# Side-chain changes in a minibinder against a MarR family regulator

The target is a MarR family DNA-binding transcriptional regulator from Pseudomonadota.

Target sequence: MGPLDSYLPYLLNRAGARIATAFGEEMRPLGASLQIWRVLAALQERDGQRMGDLSATTSIEVSTLTRLVDQMEKKDLVARRRDPDDARAVALFVTAAGRRLTRRIVPIAERYERIALKGFAPAEAEALRAALKRLYTNMEELQG

Starting binder sequence: SKEELRRWIAALEREERKMRREMERAIRKIRAEGEGDDADNSIADVREQYGNLFRALAQYLMMLRKELAQ

Predicted structure:
């Protein structure tokens, strides 16, 4: 067993990179990227976020997010509107076209999850999900 | 043993070079297919994912090199 076989941060990042790379390649002909997908997913869960909140939710740095949102607006995937809670503030909303793109991406994401879990028994897959959630919670508490 | 640590460091250095070649091939493929915002965004995705991997490898290499120096 080599040093790479047991080093957890490497294992997590290598697996993640392979899944994300494959997923990104499939999304590219749809005019989407992983970052576009993260924005669409965040707004689908909670529409009407301000840029700062969306930056935190997506983990995309604000200057990068601004450029990305400009591009997405040009594609009619999102729209800037007045914040319903503060008319002086601007919030971002997913459009009908953005929702249609999301519906095309979801089956791709589901397929890549099935590929990644090929050969896992259902109990193994559930244990993996639980372990990853626990790992995340442990690291979050380190920052608290 | 120090001989084992040296073998492990060399293996990690080879892996890093392999992953950089993979990243560069992926970027070249994207650029060959087109230019513009979609290509730029796709390249940024690739750089982000491999960047996380490079940081993990660099941290592990640092730990092993410190152990070797003792």
């Amino acid at each position: 067993m080599g040093p790479l076989d047991s080093y957890l941060p490497y294992l997590l990042n290598r697996a993640g990179a392979r899944i994300a790379t494959a997923f990104g390649e499939e999304m590219r002909p749809l005019g989407a990227s992983l970052q576009i997908w993260r924005v669409l997913a965040a707004l689908q869960e909670r529409d009407g976020q301000r840029m700062g909140d969306l930056s935190a939710t997506t983990s995309i740095e604000v200057s990068t997010l601004t450029r990305l949102v400009d591009q997405m607006e040009k594609k009619d995937l999102v729209a800037r509107r007045r914040d319903p809670d503060d008319a002086r503030a601007v919030a971002l909303f997913v459009t009908a076209a953005g929702r249609r793109l999301t519906r095309r991406i979801v089956p791709i994401a589901e397929r890549y999850e099935r590929i990644a879990l090929k050969g896992f028994a259902p109990a193994e897959a559930e244990a993996l999900r639980a372990a990853l959630k626990r790992l995340y919670t442990n690291m979050e508490e380190l920052q608290g | 043993s120090k001989e084992e640590l040296r073998r492990w460091i060399a293996a990690l250095e080879r892996e890093e070079r392999k992953m950089r070649r993979e990243m560069e091939r992926a970027i070249r493929k994207i650029r060959a297919e087109g230019e513009g915002d979609d290509a730029d965004n796709s390249i940024a995705d690739v750089r982000e994912q491999y960047g996380n991997l490079f940081r993990a490898l660099a941290q592990y290499l640092m730990m092993l090199r410190k152990e070797l120096a003792q």

Every structure and every effect on binding described here is a computed prediction, not a measurement.

1. The first step is M19W, in the binder's first helix, where methionine has no lasting contact with the target. The variant ranks higher than the starting design and becomes the incumbent, the design on which the next change is made. Tryptophan lies against target R14, probably because its broad ring reaches a surface that the flexible methionine does not settle on.

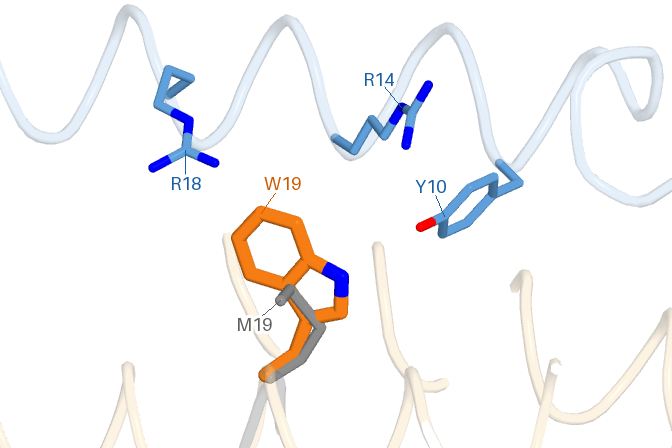
M19W with target Y10, R14 and R18, showing the old side chain in gray, the new one in orange and target residues in blue. These views use one predicted model apiece and draw its polar contacts as dashes; the text counts only contacts that most of the models share.

2. L53N replaces a leucine in the second helix that nestles among target Y10, N13 and R14. Predicted binding is weaker, so leucine stays. Asparagine keeps only the N13 contact, although binder Q49 now meets target L34. A polar amide is likely a poor match for the tyrosine ring and the arginine's hydrocarbon stem.

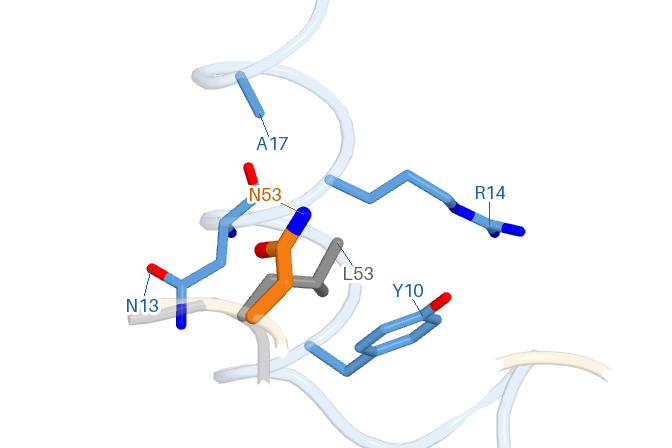
L53N with target Y10, N13, R14 and A17.

3. E15V alters a glutamate in the first helix that rests against target L4 and hydrogen-bonds to target Y10. It scores below the incumbent and is dropped. Valine touches both residues, but its side chain cannot form the hydrogen bond, which probably accounts for the loss.

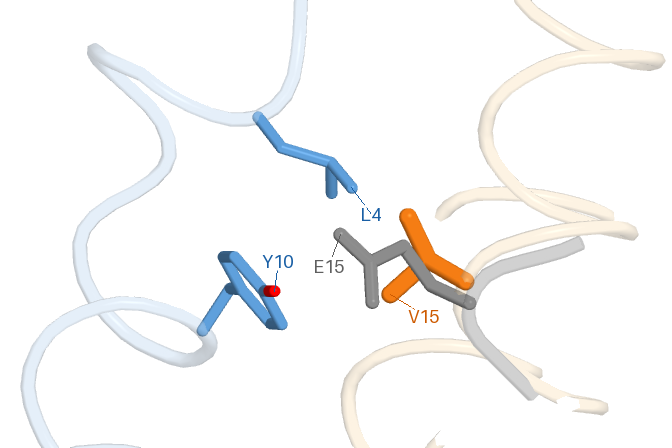
E15V beside target L4 and Y10.

4. A26L/M63E changes both helices. Binder A26 has no regular partner on the target, while M63 only grazes target Y7. Predicted affinity rises, and the pair joins the incumbent. L26 leans against target E25, and E63 brushes target M1 and Y7. Meanwhile, target R28 loses its contact with binder S42 and has the like-charged binder K29 nearby. Leucine's longer reach may help, but neither change is tested alone.

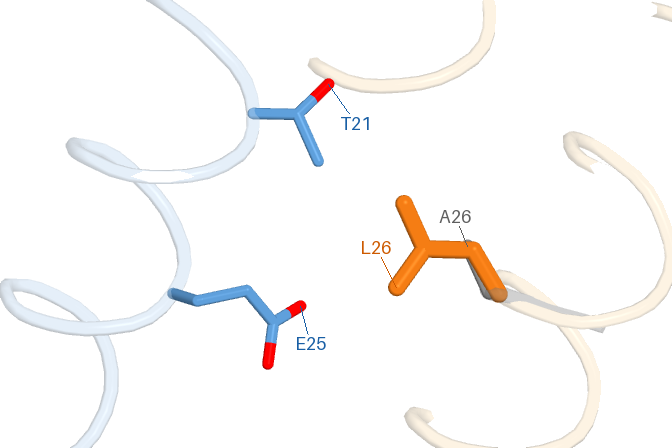
A26L with target T21 and E25.

5. D45I replaces an aspartate in the second helix that sits against target S33 and L34 and hydrogen-bonds to the backbone of L34 and Q35. The change is predicted to be severely damaging and is rejected. No reliable bound arrangement emerges, so isoleucine's contacts cannot be described. Its side chain cannot accept hydrogen bonds, which suggests that those made by aspartate help anchor the binder.

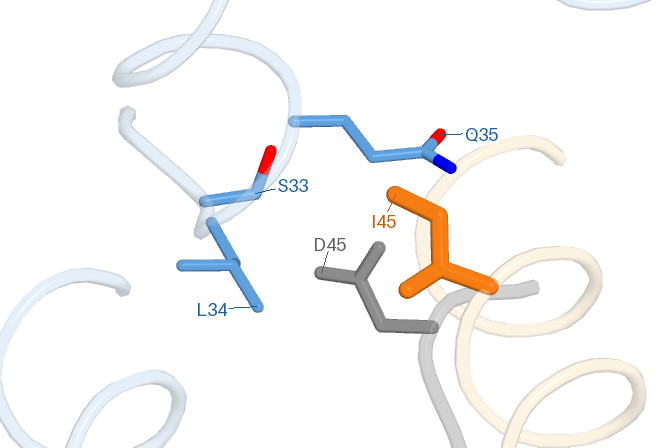
D45I with target S33, L34 and Q35.

6. A56Y enlarges an alanine in the second helix that contacts target P9. The variant ranks lower, and alanine is retained. Tyrosine reaches target N13 as well as P9, but binder E15 no longer presses against target Y10. The ring may be too bulky where the two proteins approach closely.

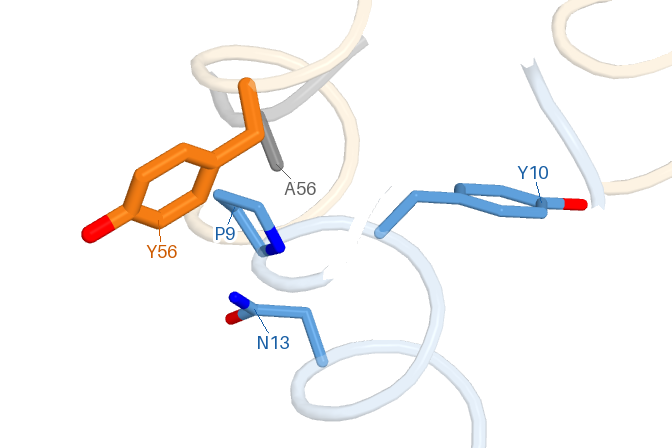
A56Y near target P9, Y10 and N13.

7. D45L/Y60R changes two residues of the second helix that hydrogen-bond to the target's backbone: D45 to L34 and Q35, and Y60 to G2. The tyrosine also touches target M1 and Y7. Predicted affinity falls steeply, and the pair is discarded. L45 contacts target Q35 and R60 contacts target Y7, without those hydrogen bonds. Binder E48 trades its salt bridge with target R38 for a hydrogen bond to Q35, and binder I30 leaves target R28. Losing backbone attachments at both sites is a plausible cause, though their shares are unknown.

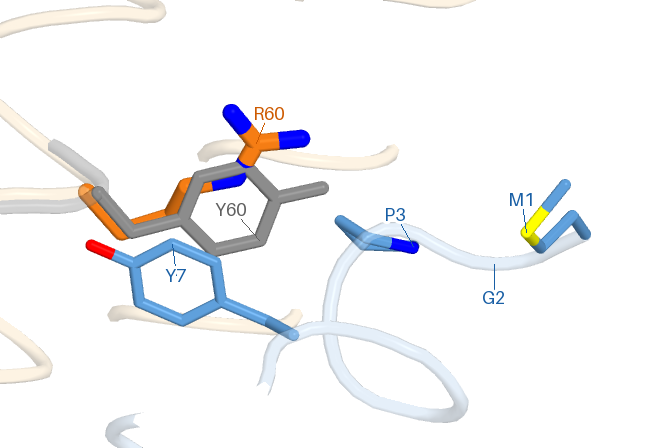
Y60R with target M1, G2, P3 and Y7.

8. D37S/Y60I pairs another replacement of that tyrosine with a change early in the second helix, where D37 meets target Q71. It scores far below the incumbent, which stands. Serine still meets Q71, whereas isoleucine keeps target Y7 but loses M1 and the bond to G2. The contacts point toward position 60, without excluding a cost from D37S.

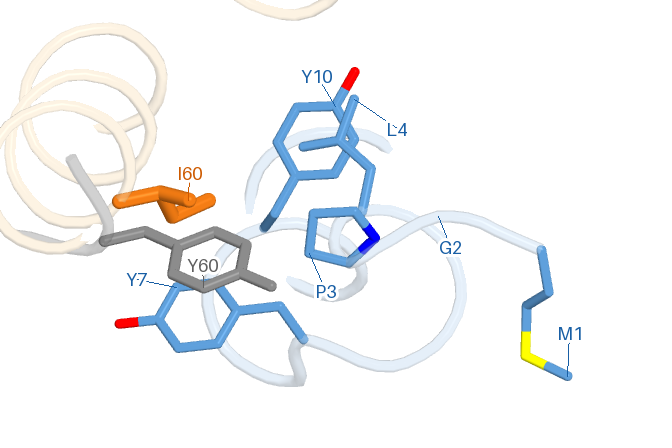
Y60I with target M1, G2, P3, L4, Y7 and Y10.

9. I30L/N52E alters I30, which lies against target R28 from the first helix, and N52, which skims target N13 from the second. Predicted binding is much weaker, and neither change is kept. Both new residues have the same contacts as the old, and binder K29 moves away from the like-charged R28. These contacts do not explain the result.

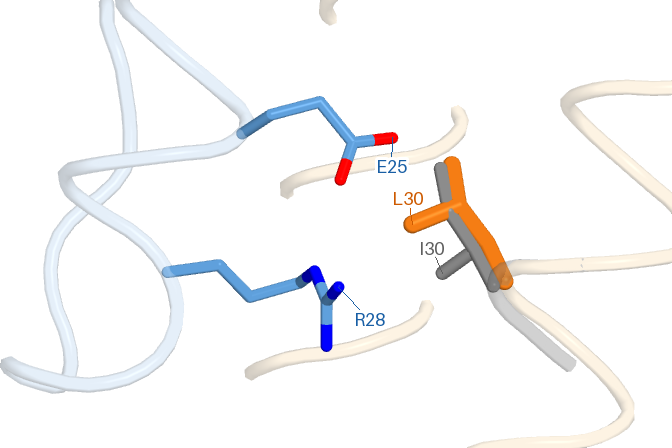
I30L beside target E25 and R28.

10. L53F/A56G enlarges the leucine among target Y10, N13 and R14 and shrinks the alanine next to target P9. The variant ranks far lower and is set aside. Phenylalanine keeps leucine's partners, but glycine loses P9. Binder W19 gains a contact with target A17 while giving up a hydrogen bond to Y10. Crowding by the ring, the missing methyl group and glycine's tendency to loosen helices could each contribute.

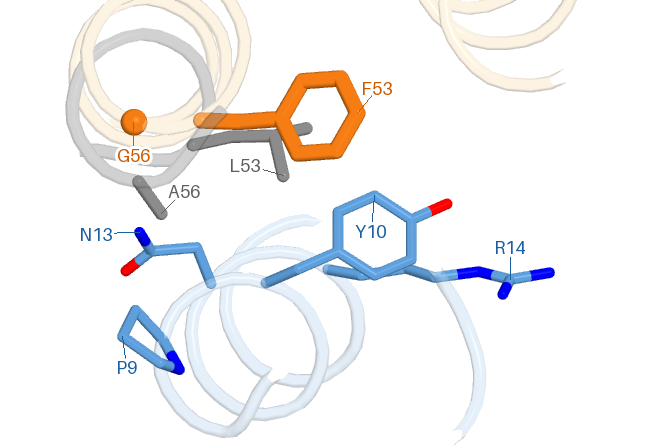
L53F/A56G with target P9, Y10, N13 and R14.

11. L12A trims a leucine in the first helix that rests on target L4. The change is predicted to be strongly advantageous and enters the incumbent. Alanine itself hardly reaches L4, but the second helix gains contacts: binder L57 meets L4, Y60 hydrogen-bonds to its backbone, and binder L64 reaches target M1. The smaller side chain seems to let the target's N-terminal loop settle against that helix.

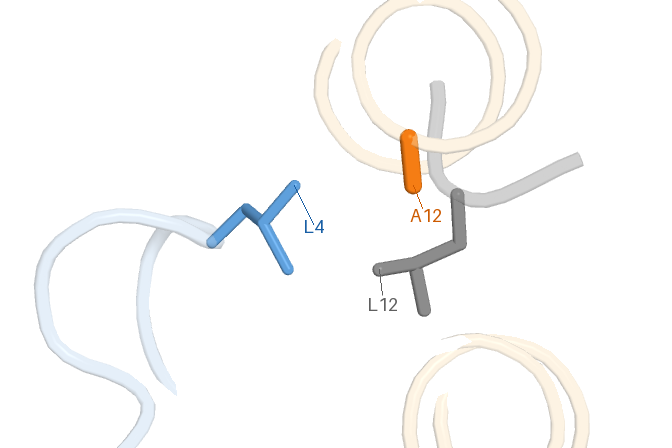
L12A next to target L4.

12. L53S puts serine in place of the leucine that contacts target Y10, N13 and R14. Predicted affinity falls, leaving the incumbent in place. Serine only skims those residues and target A17, while binder A56 gains a contact with Y10. As with asparagine, a polar side chain probably supplies too little hydrophobic surface here.

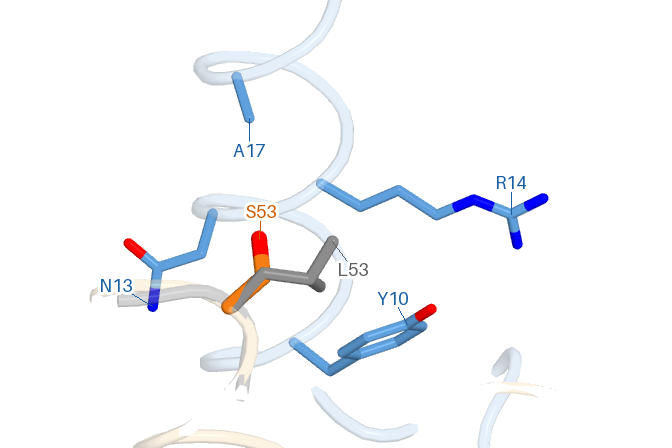
L53S with target Y10, N13, R14 and A17.

13. E33D shortens a glutamate at the end of the first helix that forms a salt bridge with target R28 and lies near the like-charged target E25. The change is predicted to be tolerated, ranking about level, and is not adopted. Aspartate lies against R28 and preserves the salt bridge, so either acid appears able to do the job.

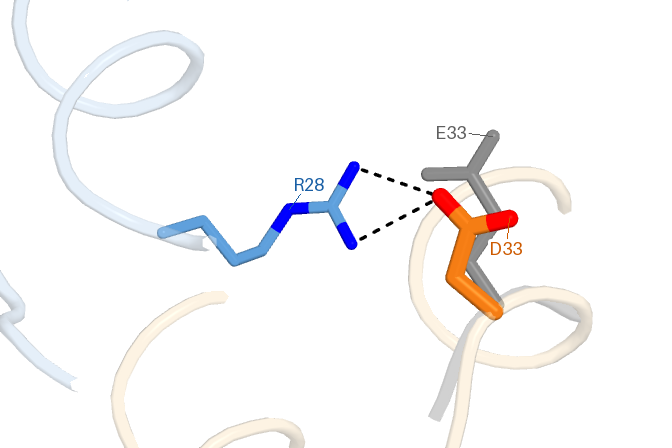
E33D beside target R28.

14. K29H/I30M changes neighbors in the first helix. K29 forms a salt bridge with target E25 and sits near target R28, which I30 contacts. The pair scores below the incumbent and is dropped. Histidine only brushes R28, and methionine finds no stable partner. Target E25 also parts from binder L26 and E33. The lost salt bridge and looser packing may both matter.

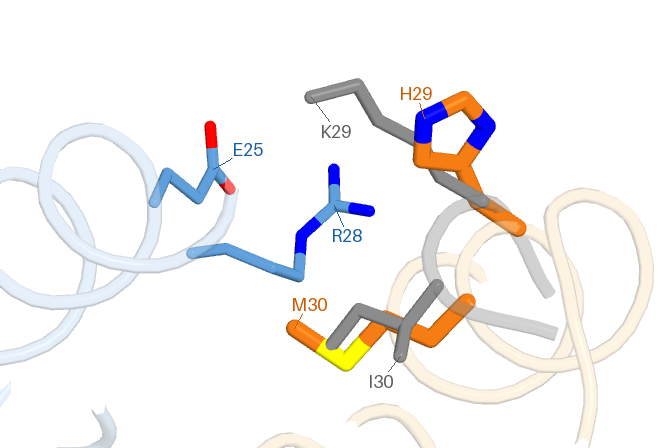
K29H/I30M with target E25 and R28.

15. Y60V changes the tyrosine alone. In the incumbent it touches target M1, P3, L4 and Y7 and hydrogen-bonds to the backbone of G2 and L4. The variant ranks lower, so tyrosine remains. Valine keeps the L4 and Y7 contacts but neither bond, and binder E63 and L64 lose M1. New contacts from binder E15, A56 and Q59 to target M1, Y10 and Y7, respectively, apparently cannot make up for the ring and hydroxyl.

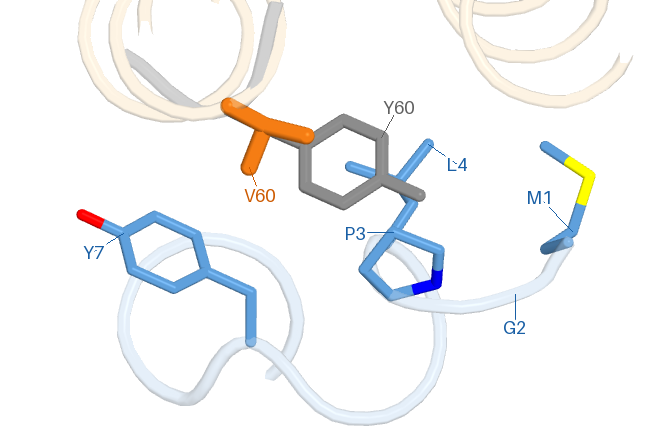
Y60V with target M1, G2, P3, L4 and Y7.

16. Y60Q places a flexible amide where the same tyrosine holds the target's N-terminal loop. Predicted binding is far weaker, and the change is rejected. Glutamine touches target L4 and Y7 without bonding to the backbone. Binder E63 and L64 again lose target M1, though L64 finds target P3 and binder A12 meets L4. A polar group alone seems insufficient without a rigid ring to position it and support the loop.

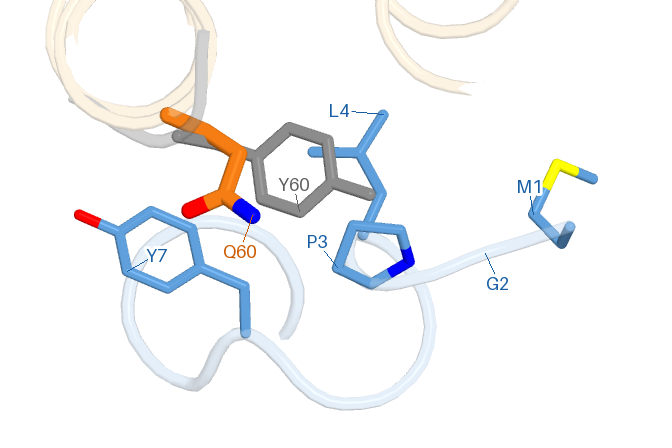
Y60Q among target M1, G2, P3, L4 and Y7.

17. A56F substitutes phenylalanine for the alanine against target P9. It is predicted to be damaging and is not kept. Like tyrosine, phenylalanine adds a contact with target N13. Their shared outcome suggests that the difficulty is the ring's bulk and not tyrosine's hydroxyl.

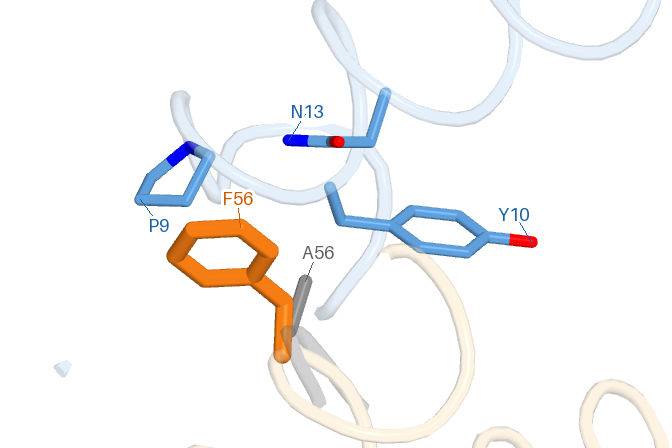
A56F near target P9, Y10 and N13.

18. I30Y replaces the isoleucine lying against target R28. Predicted affinity is essentially unchanged, and the incumbent stays. Tyrosine touches target E25 and R28 and hydrogen-bonds to E25, while binder S42 bonds to R28 and binder K29 moves away from it. However, binder E22 loses its salt bridge with target R18, and binder L26 loses E25. The gains and losses plausibly cancel.

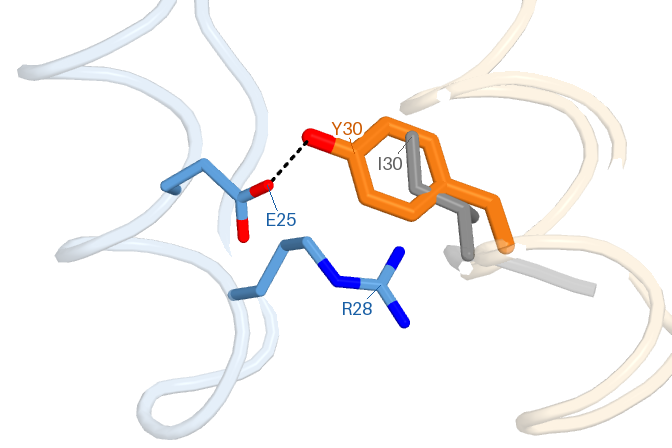
I30Y with target E25 and R28.

The best design of the series carries L12A/M19W/A26L/M63E. It ranks far higher than the start, and its interface is predicted with confidence.

Final binder sequence: SKEELRRWIAAAEREERKWRREMERLIRKIRAEGEGDDADNSIADVREQYGNLFRALAQYLMELRKELAQ

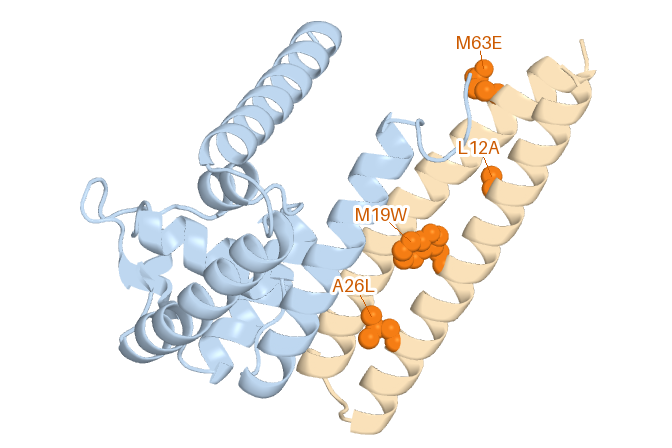
The final complex, with the target in pale blue, the binder in pale orange and the side chains that differ from the start as orange spheres.

The predictions favor a binder that engages the target's backbone at two separate sites. Tyrosine at binder position 60 offers a ring and a hydroxyl to the target's N-terminal loop, and alanine at 12 appears to leave that loop room. Aspartate at 45 bonds to the backbone at target L34. Between these sites, the favored residues are leucine at 53 and tryptophan at 19 around target Y10 and R14, glutamate at 15 to hydrogen-bond with Y10, and alanine at 56 against target P9.

Near target E25 and R28 there is some latitude: either acid serves at binder position 33, and isoleucine or tyrosine at 30. Leucine at 26 and glutamate at 63 are supported only as a pair. The predictions argue against hydrophobic replacements at 15 or 45, small polar residues at 53, aromatic rings at 56 and giving up the tyrosine at 60.